# Substitutions in a nanobody against a DUF2808 protein

A tyrosine on a strand of the target, a DUF2808 domain-containing protein from Pleurocapsales, offers a binder both an aromatic ring and a hydrogen-bonding hydroxyl. The binder here is a 126-residue nanobody. All structures and binding outcomes below are computed, not measured.

Target sequence: MKKLLIYTSVLSLILAGIPTKILAKDSHGIEGTSHIIGAGAFPFKRLRASHPNHYLRIHVQGQAISSLTIELPEAMTIKDGVKVTDETGTELKPKVTLDPEKVTLAFAQPIAPDTTLSIKLKDVHRERFIIRTLMYRINVLKVGMEREVSLGVARIHTD

Starting nanobody: QVQLVESGGGLVQAGGSLRLSCAVSGRTFFNLAIGWFRQAPGKEREFVAGIEVIFGNTYVADSAKGRFTISRDNAKNSVYLQMDSLKPEDTALYYCAATTSLSFDYQELFSNMDYWGQGTQVTVSS

Here is the predicted structure of the unmutated complex.
């Protein structure tokens, strides 16, 4: 019955009436590999004094992952760390490495397929707040592999 | 696959309070955004308040700000609408609804809900 498929940065596409049965979502290629479900910011205000949290949601499929890397847009800083939670509400506590250009999440226990990760980037500060679309490149390291695989780009509109 | 059951409606005097509950069954409670909507006779359904469950971000319509508060109880897979300072114009059938969309523009988020409860009546007498 229900389709729990959310594509990254497709707020307008999803809201444009795809609840009919895409179903695309048991689309084999997308459903069979890890992918970005969605992204957003809260509070949604564009005012300079607002330092929102940014949120990313990733569906892990196929091989388990041992780490996830988020390449950060230029001229932004995450001031209050990163929180990661699975779909059962359990907080995962990866080792977080926070560099100016990227965030790396290393999981002591690999994240199994069919897990949904919700990632909260806390207290985001931007130097150029007139830019209305932020792009995060997401990469994962699969168990047994030495090189990351790109999941693509998550887009956050900051109207 | 997701079922929503509202409760807590009833008859109350103007100035009074009610707390509505939305119990969620199904495995994906934490992936949901849940909203309260209301529909008075002869009017279109309108958004009242909403919450994104995993992180607790909330949204409240202008007509309800300062009077209504939305919250969650993760142990009971439930979302609550606390309604204070009730007015006769708050009389309506109140629904909870849910979606798995991850959008924080509430106009986009709450215009496309996937699951709906059956509603609970709130009647505010003058």
């Amino acid at each position: 019955m229900k389709k729990l498929l959310i594509y990254t940065s497709v707020l307008s596409l999803i809201l444009a009436g795809i609840p009919t049965k895409i179903l695309a979502k048991d689309s084999h290629g997308i459903e069979g590999t890890s992918h970005i479900i969605g992204a957003g910011a809260f509070p949604f205000k564009r005012l300079r004094a607002s330092h929102p949290n940014h949120y990313l949601r990733i569906h892990v499929q196929g091989q388990a992952i041992s780490s996830l890397t988020i390449e950060l847009p230029e001229a932004m800083t995450i001031k209050d760390g990163v929180k990661v939670t699975d779909e059962t509400g359990t907080e995962l506590k990866p080792k977080v490495t926070l560099d100016p250009e990227k965030v790396t999440l290393a999981f002591a226990q690999p994240i199994a397929p069919d897990t949904t990760l919700s990632i909260k980037l806390k207290d985001v500060h931007r130097e150029r707040f007139i830019i209305r679309t932020l792009m995060y490149r997401i990469n994962v390291l699969k168990v047994g592999m030495e090189r990351e695989v790109s999941l693509g780009v998550a887009r956050i509109h900051t109207d | 696959q997701v079922q929503l059951v509202e409760s807590g409606g009833g008859l109350v005097q103007a100035g009074g309070s009610l707390r509505l509950s939305c119990a969620v069954s199904g495995r994906t409670f934490f992936n949901l955004a849940i909203g309260w909507f209301r529909q008075a006779p002869g009017k279109e359904r309108e958004f009242v308040a909403g919450i994104e469950v995993i992180f607790g971000n909330t949204y409240v319509a202008d007509s309800a700000k300062g009077r209504f508060t939305i919250s969650r109880d993760n142990a009971k897979n439930s979302v609550y609408l606390q309604m204070d300072s009730l007015k006769p114009e708050d009389t309506a059938l109140y629904y909870c609804a849910a979606t798995t969309s991850l959008s924080f523009d509430y106009q986009e988020l709450f215009s496309n809900m996937d699951y709906w409860g059956q509603g609970t009546q709130v009647t505010v007498s003058s």

That tyrosine is target Y55. Numbering runs sequentially along each chain, not by an antibody scheme. Each design is built from the incumbent, the best so far, and compared with it.

## I54Y and Y115W

Problem: Binder I54 in CDR2 rests against target T85 and S118, while Y115 in CDR3 has no lasting contact. Is binding predicted to be better with I54Y and Y115W?

Solution: No, far worse, and the nanobody cannot be placed reliably. Tyrosine may be too bulky at position 54, but neither substitution is tested alone.

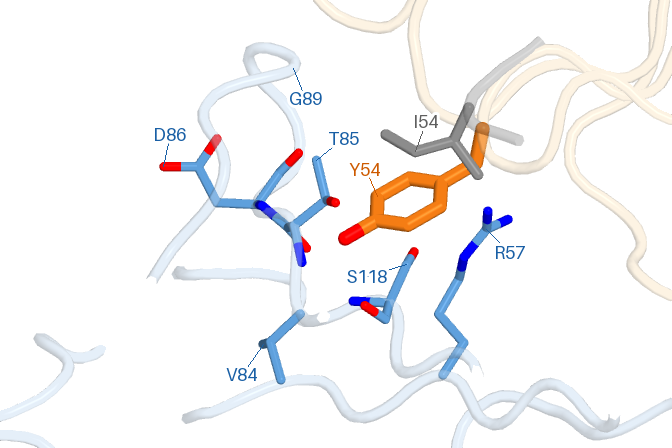
I54Y overlaid on the earlier pose near target T85 and S118, with the old side chain gray, the new one orange and target residues blue. Throughout, dashed lines are the polar contacts of just the one model drawn; the text follows the consensus of the predictions, so the two can differ.

## F55L

Problem: Binder F55 in CDR2 sits against target Y55, S118 and K120. Is F55L a predicted improvement or a regression?

Solution: A large regression, with no dependable binding geometry. Leucine is hydrophobic too, but probably cannot replace a flat ring against the tyrosine and the lysine's carbon chain.

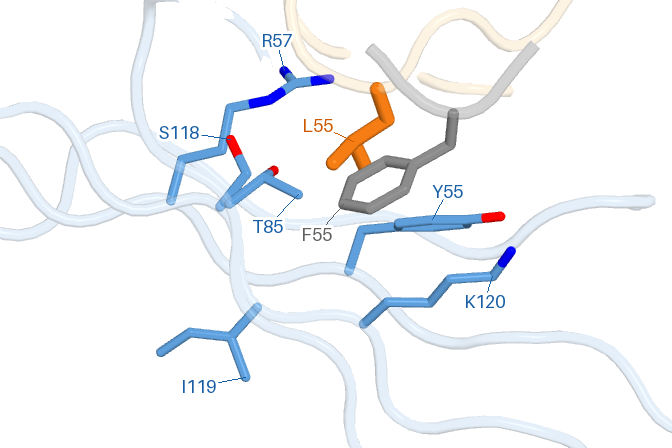
F55L beside target Y55, S118 and K120.

## F55L and L102I

Problem: Binder F55 meets target Y55, S118 and K120, and L102 in CDR3 touches target G38 and R57. How does F55L with L102I compare with the incumbent in predicted affinity?

Solution: It falls far short, and its placement is uncertain. F55L does this alone, so the effect of L102I stays unknown.

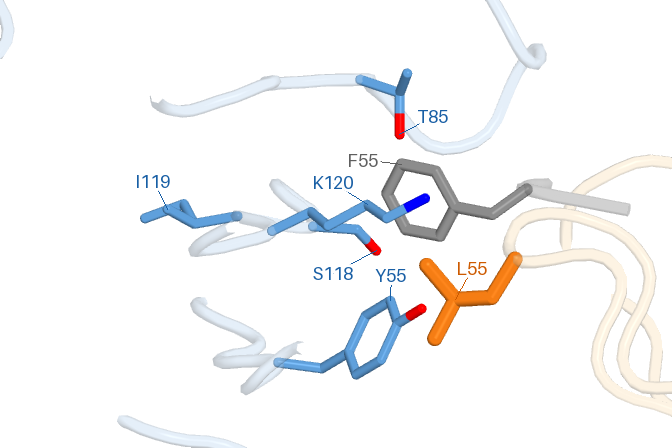
F55L among target Y55, T85, S118 and K120.

## S101T

Problem: Binder S101 in CDR3 has no consistent target partner. What is the computed effect of S101T on binding?

Solution: Neutral, so the incumbent stays. The nanobody shifts, but threonine finds no steady partner either, which may explain why its extra methyl matters little.

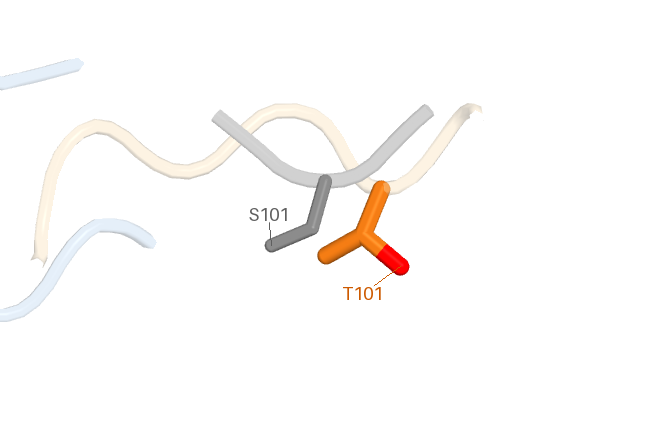
S101T with the old binder overlaid on the new pose and no target residue near enough to draw.

## I54Y and N57M

Problem: In the binder's CDR2, I54 contacts target T85 and S118, while N57 leans on target F42 and hydrogen-bonds to target Y55. Are I54Y and N57M expected to make a better binder?

Solution: No, a far worse one, without a credible pose. Methionine cannot reproduce the amide's hydrogen bonding and tyrosine may crowd the strands, so either could be responsible.

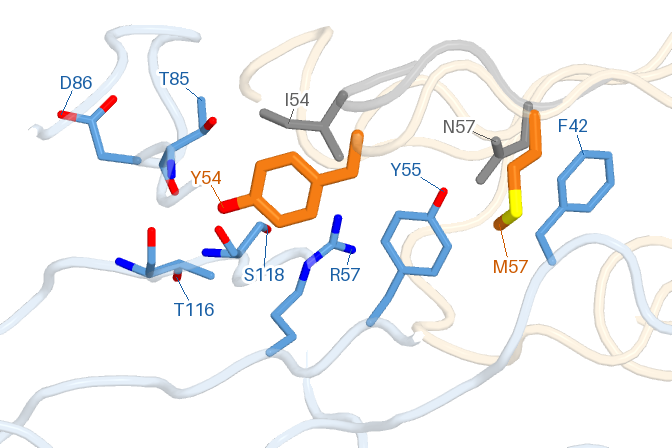
I54Y and N57M overlaid on the earlier pose near target F42, Y55, T85 and S118.

## F55M

Problem: The ring of binder F55 lies against target Y55, S118 and K120. Is modelled binding preserved, improved or reduced following F55M?

Solution: Sharply reduced, with no trustworthy placement. Flexible methionine fares badly just as branched leucine does, suggesting that hydrophobicity alone is insufficient here.

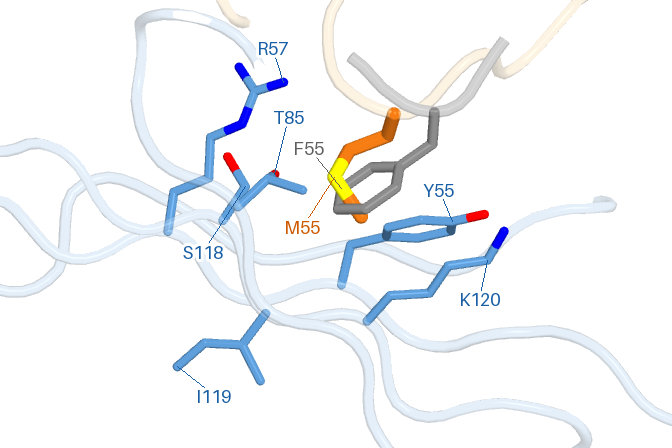
F55M beside target Y55, S118 and K120.

## E108D

Problem: Binder E108 in CDR3 makes no stable target contact. Is the nanobody predicted to bind better with E108D?

Solution: No, about the same, and E108 stays. The shorter acid is also unengaged, while the pose moves and binder D105 loses its contact with target F44. That contact therefore seems dispensable.

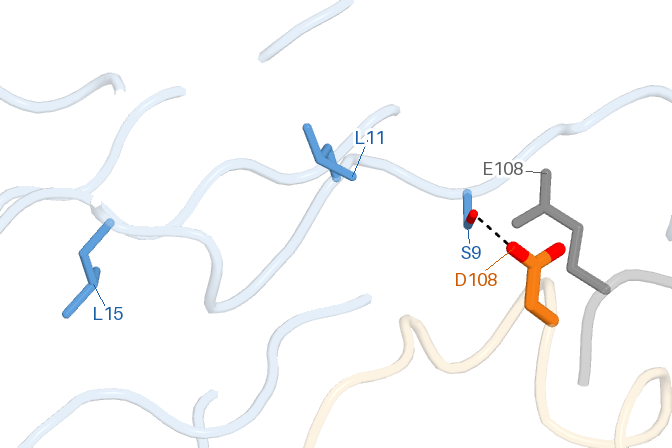
E108D with target S9, L11 and L15.

## F104W

Problem: Binder F104 in CDR3 lies over target G40. In predicted binding, is F104W an improvement or a regression?

Solution: An improvement, and this design becomes the incumbent. In an adjusted pose, W104 still covers G40 and also reaches target Y55. Glycine has no side chain, so it probably leaves room for the larger indole to lie close to the strand.

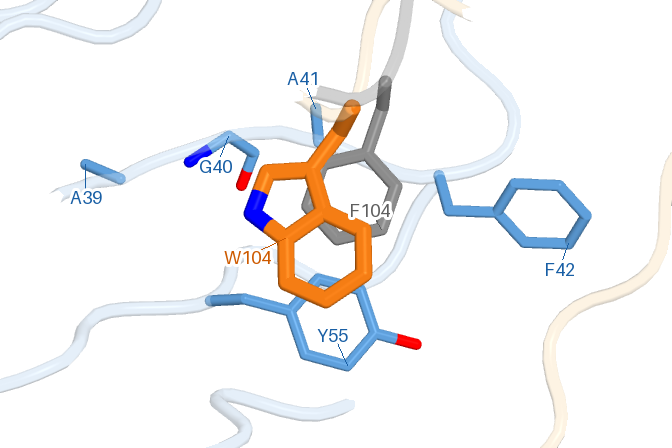
F104W near target A39, G40, F42 and Y55.

## N57F

Problem: Binder N57 touches target F42 and hydrogen-bonds to target Y55. How does N57F compare with the incumbent in computed affinity?

Solution: It falls far short, and no reliable pose emerges. A ring might seem a good neighbour for F42, but it adds bulk and cannot keep the hydrogen bond, both plausible costs.

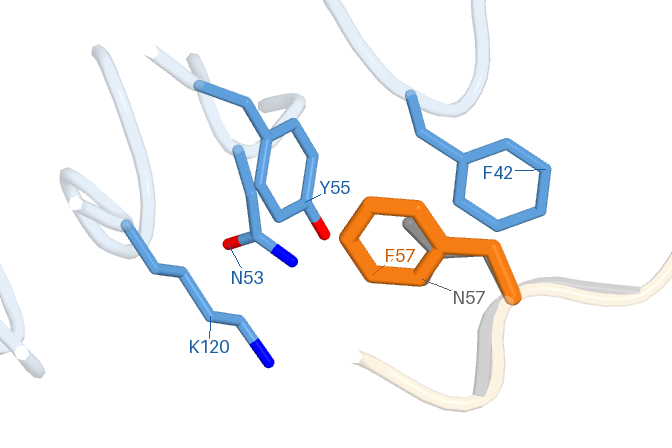
N57F overlaid on the earlier pose near target F42 and Y55.

## F30L and F55L

Problem: Binder F30 in CDR1 rests on target loop residues T88 and G89, and F55 on target Y55, S118 and K120. What is the predicted effect of F30L with F55L?

Solution: Strongly negative, leaving the binding geometry unresolved. The earlier loss with F55L alone could account for this, so F30L cannot be judged.

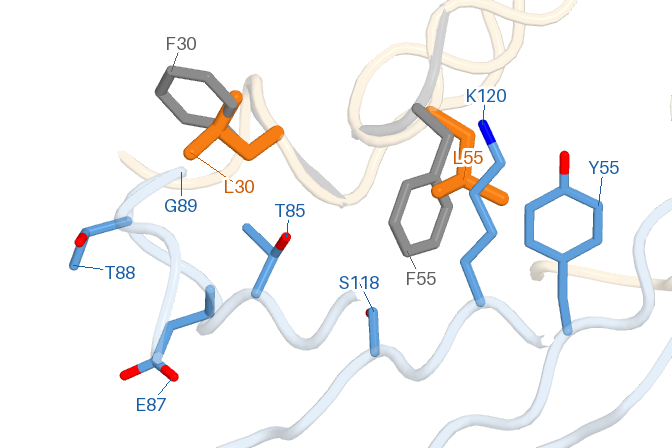
F30L and F55L overlaid on the earlier pose near target Y55, T88, G89 and K120.

## L102T

Problem: Binder L102 contacts target G38 and R57. Is L102T expected to make a better binder?

Solution: Yes, and it joins F104W in the incumbent. The nanobody repositions, and T102 trades leucine's contacts for a hydrogen bond between its backbone and that of target A39. Binder S101 also gains a backbone hydrogen bond to target R57. Threonine is smaller and favors extended conformations, which may help the main chain approach the target strand.

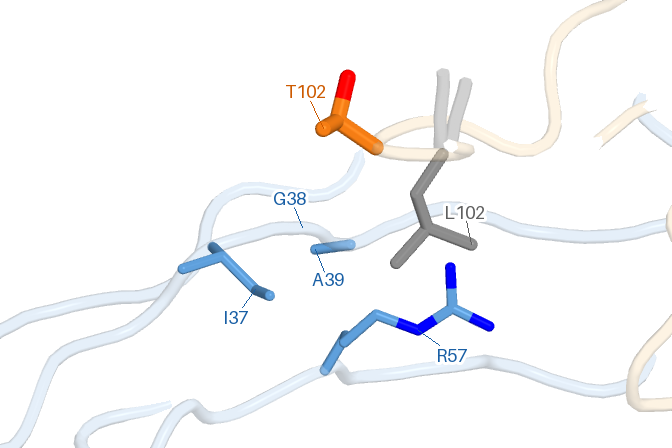
L102T beside target I37, G38, A39 and R57.

## S101V and Y106M

Problem: Binder S101 now has that bond to target R57, while Y106, also in CDR3, has no regular partner. Is predicted binding preserved, improved or reduced following S101V and Y106M?

Solution: Improved, and both are carried forward. V101 keeps the backbone bond, M106 remains unengaged, and binder N31 loses its contact with target E87. These contacts do not explain the gain, and neither substitution can be credited alone.

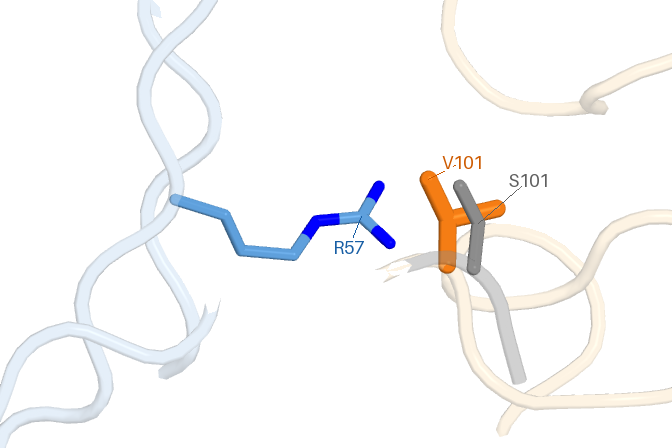
S101V beside target R57.

## I54V

Problem: Binder I54 sits against target T85 and S118. Is modelled binding better with I54V?

Solution: No, about the same, so I54 stays. Valine keeps both contacts, suggesting that a compact branched side chain suffices and isoleucine's extra carbon adds little.

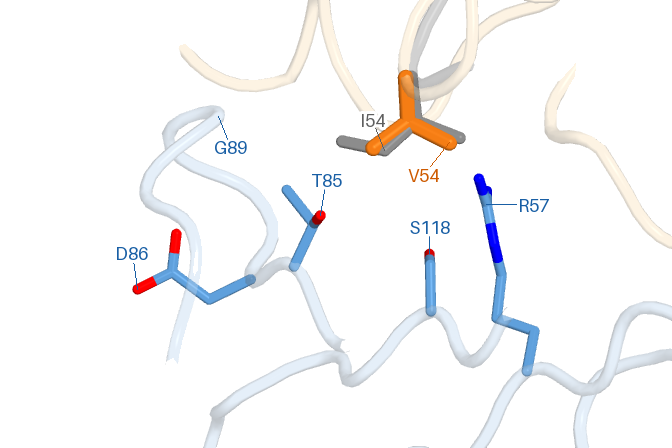
I54V near target T85, D86 and S118.

## N57S

Problem: Binder N57 bridges target F42 and Y55. Is N57S a predicted improvement or a regression?

Solution: A large regression, with no convincing placement. Serine is polar but probably too short to serve both partners. Since small serine and large phenylalanine both lose, asparagine's combination of reach and hydrogen bonding appears to matter.

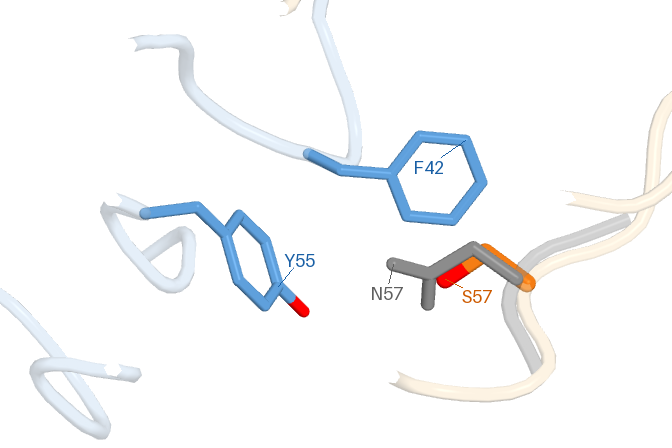
N57S overlaid on the earlier pose near target F42 and Y55.

## F55S

Problem: Binder F55 nestles among target Y55, S118 and K120. How does F55S compare with the incumbent in expected affinity?

Solution: It falls far short and cannot be positioned with confidence. Serine gives up most of the contact surface, and as with leucine and methionine, the missing ring is the likely cause.

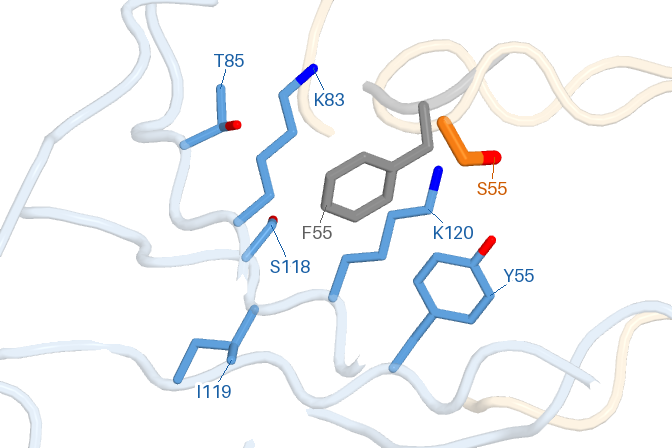
F55S overlaid on the earlier pose near target Y55, S118 and K120.

## R27A

Problem: Binder R27 in CDR1 only grazes target E87. What is the computed effect of R27A on binding?

Solution: Neutral, and the incumbent stands. A27 has no lasting contact, but the pose shifts and binder T28 meets E87. Despite their opposite charges, the arginine and glutamate probably contribute little as a pair.

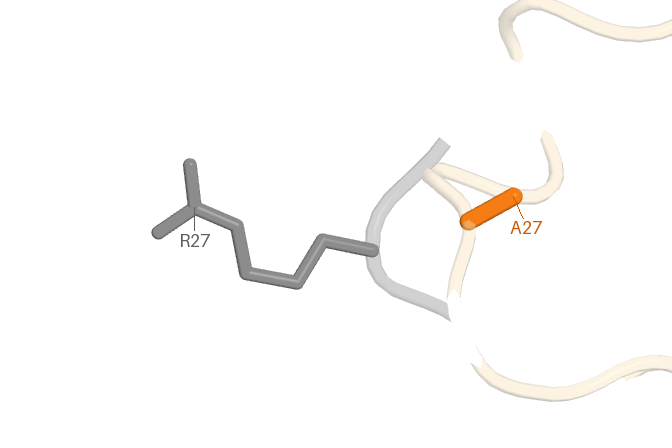
R27A with the old binder overlaid on the new pose and no target residue near enough to draw.

## The design with S101V, L102T, F104W and Y106M

The best design overall carries these four CDR3 substitutions. It is predicted to bind far better than the starting nanobody, and its interface is modelled with confidence.

Final sequence: QVQLVESGGGLVQAGGSLRLSCAVSGRTFFNLAIGWFRQAPGKEREFVAGIEVIFGNTYVADSAKGRFTISRDNAKNSVYLQMDSLKPEDTALYYCAATTVTSWDMQELFSNMDYWGQGTQVTVSS

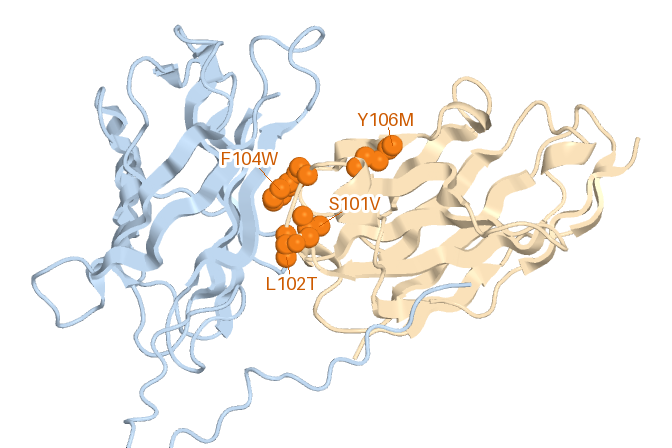
The whole final complex, with the target pale blue, the binder pale orange and side chains that differ from the start as orange spheres.

## What this target wants from a binder

The predictions favor surrounding target Y55 with binder F55, N57 and W104. Position 55 appears to need an aromatic ring, and position 57 an amide that reaches target F42 while hydrogen-bonding to the tyrosine. At 104, tryptophan is preferred to phenylalanine and spans target A39, G40 and Y55 in the final model.

They also favor backbone hydrogen bonds, from binder T102 to target A39 and from binder N31 and V101 to target R57. Threonine suits 102 better than leucine, while V101 and M106 are supported only as a pair. Isoleucine or valine serves at 54. Binder F30 covers target E87, T88 and G89, and binder Y59 meets target F42, though neither is tested alone. Framework K65 lies near the like-charged target R48, a possible repulsion that is also untested.

The predictions argue against leucine, methionine or serine at binder position 55, and against phenylalanine or serine at 57. I54Y and N57M are suspect too, although each appears only alongside another substitution.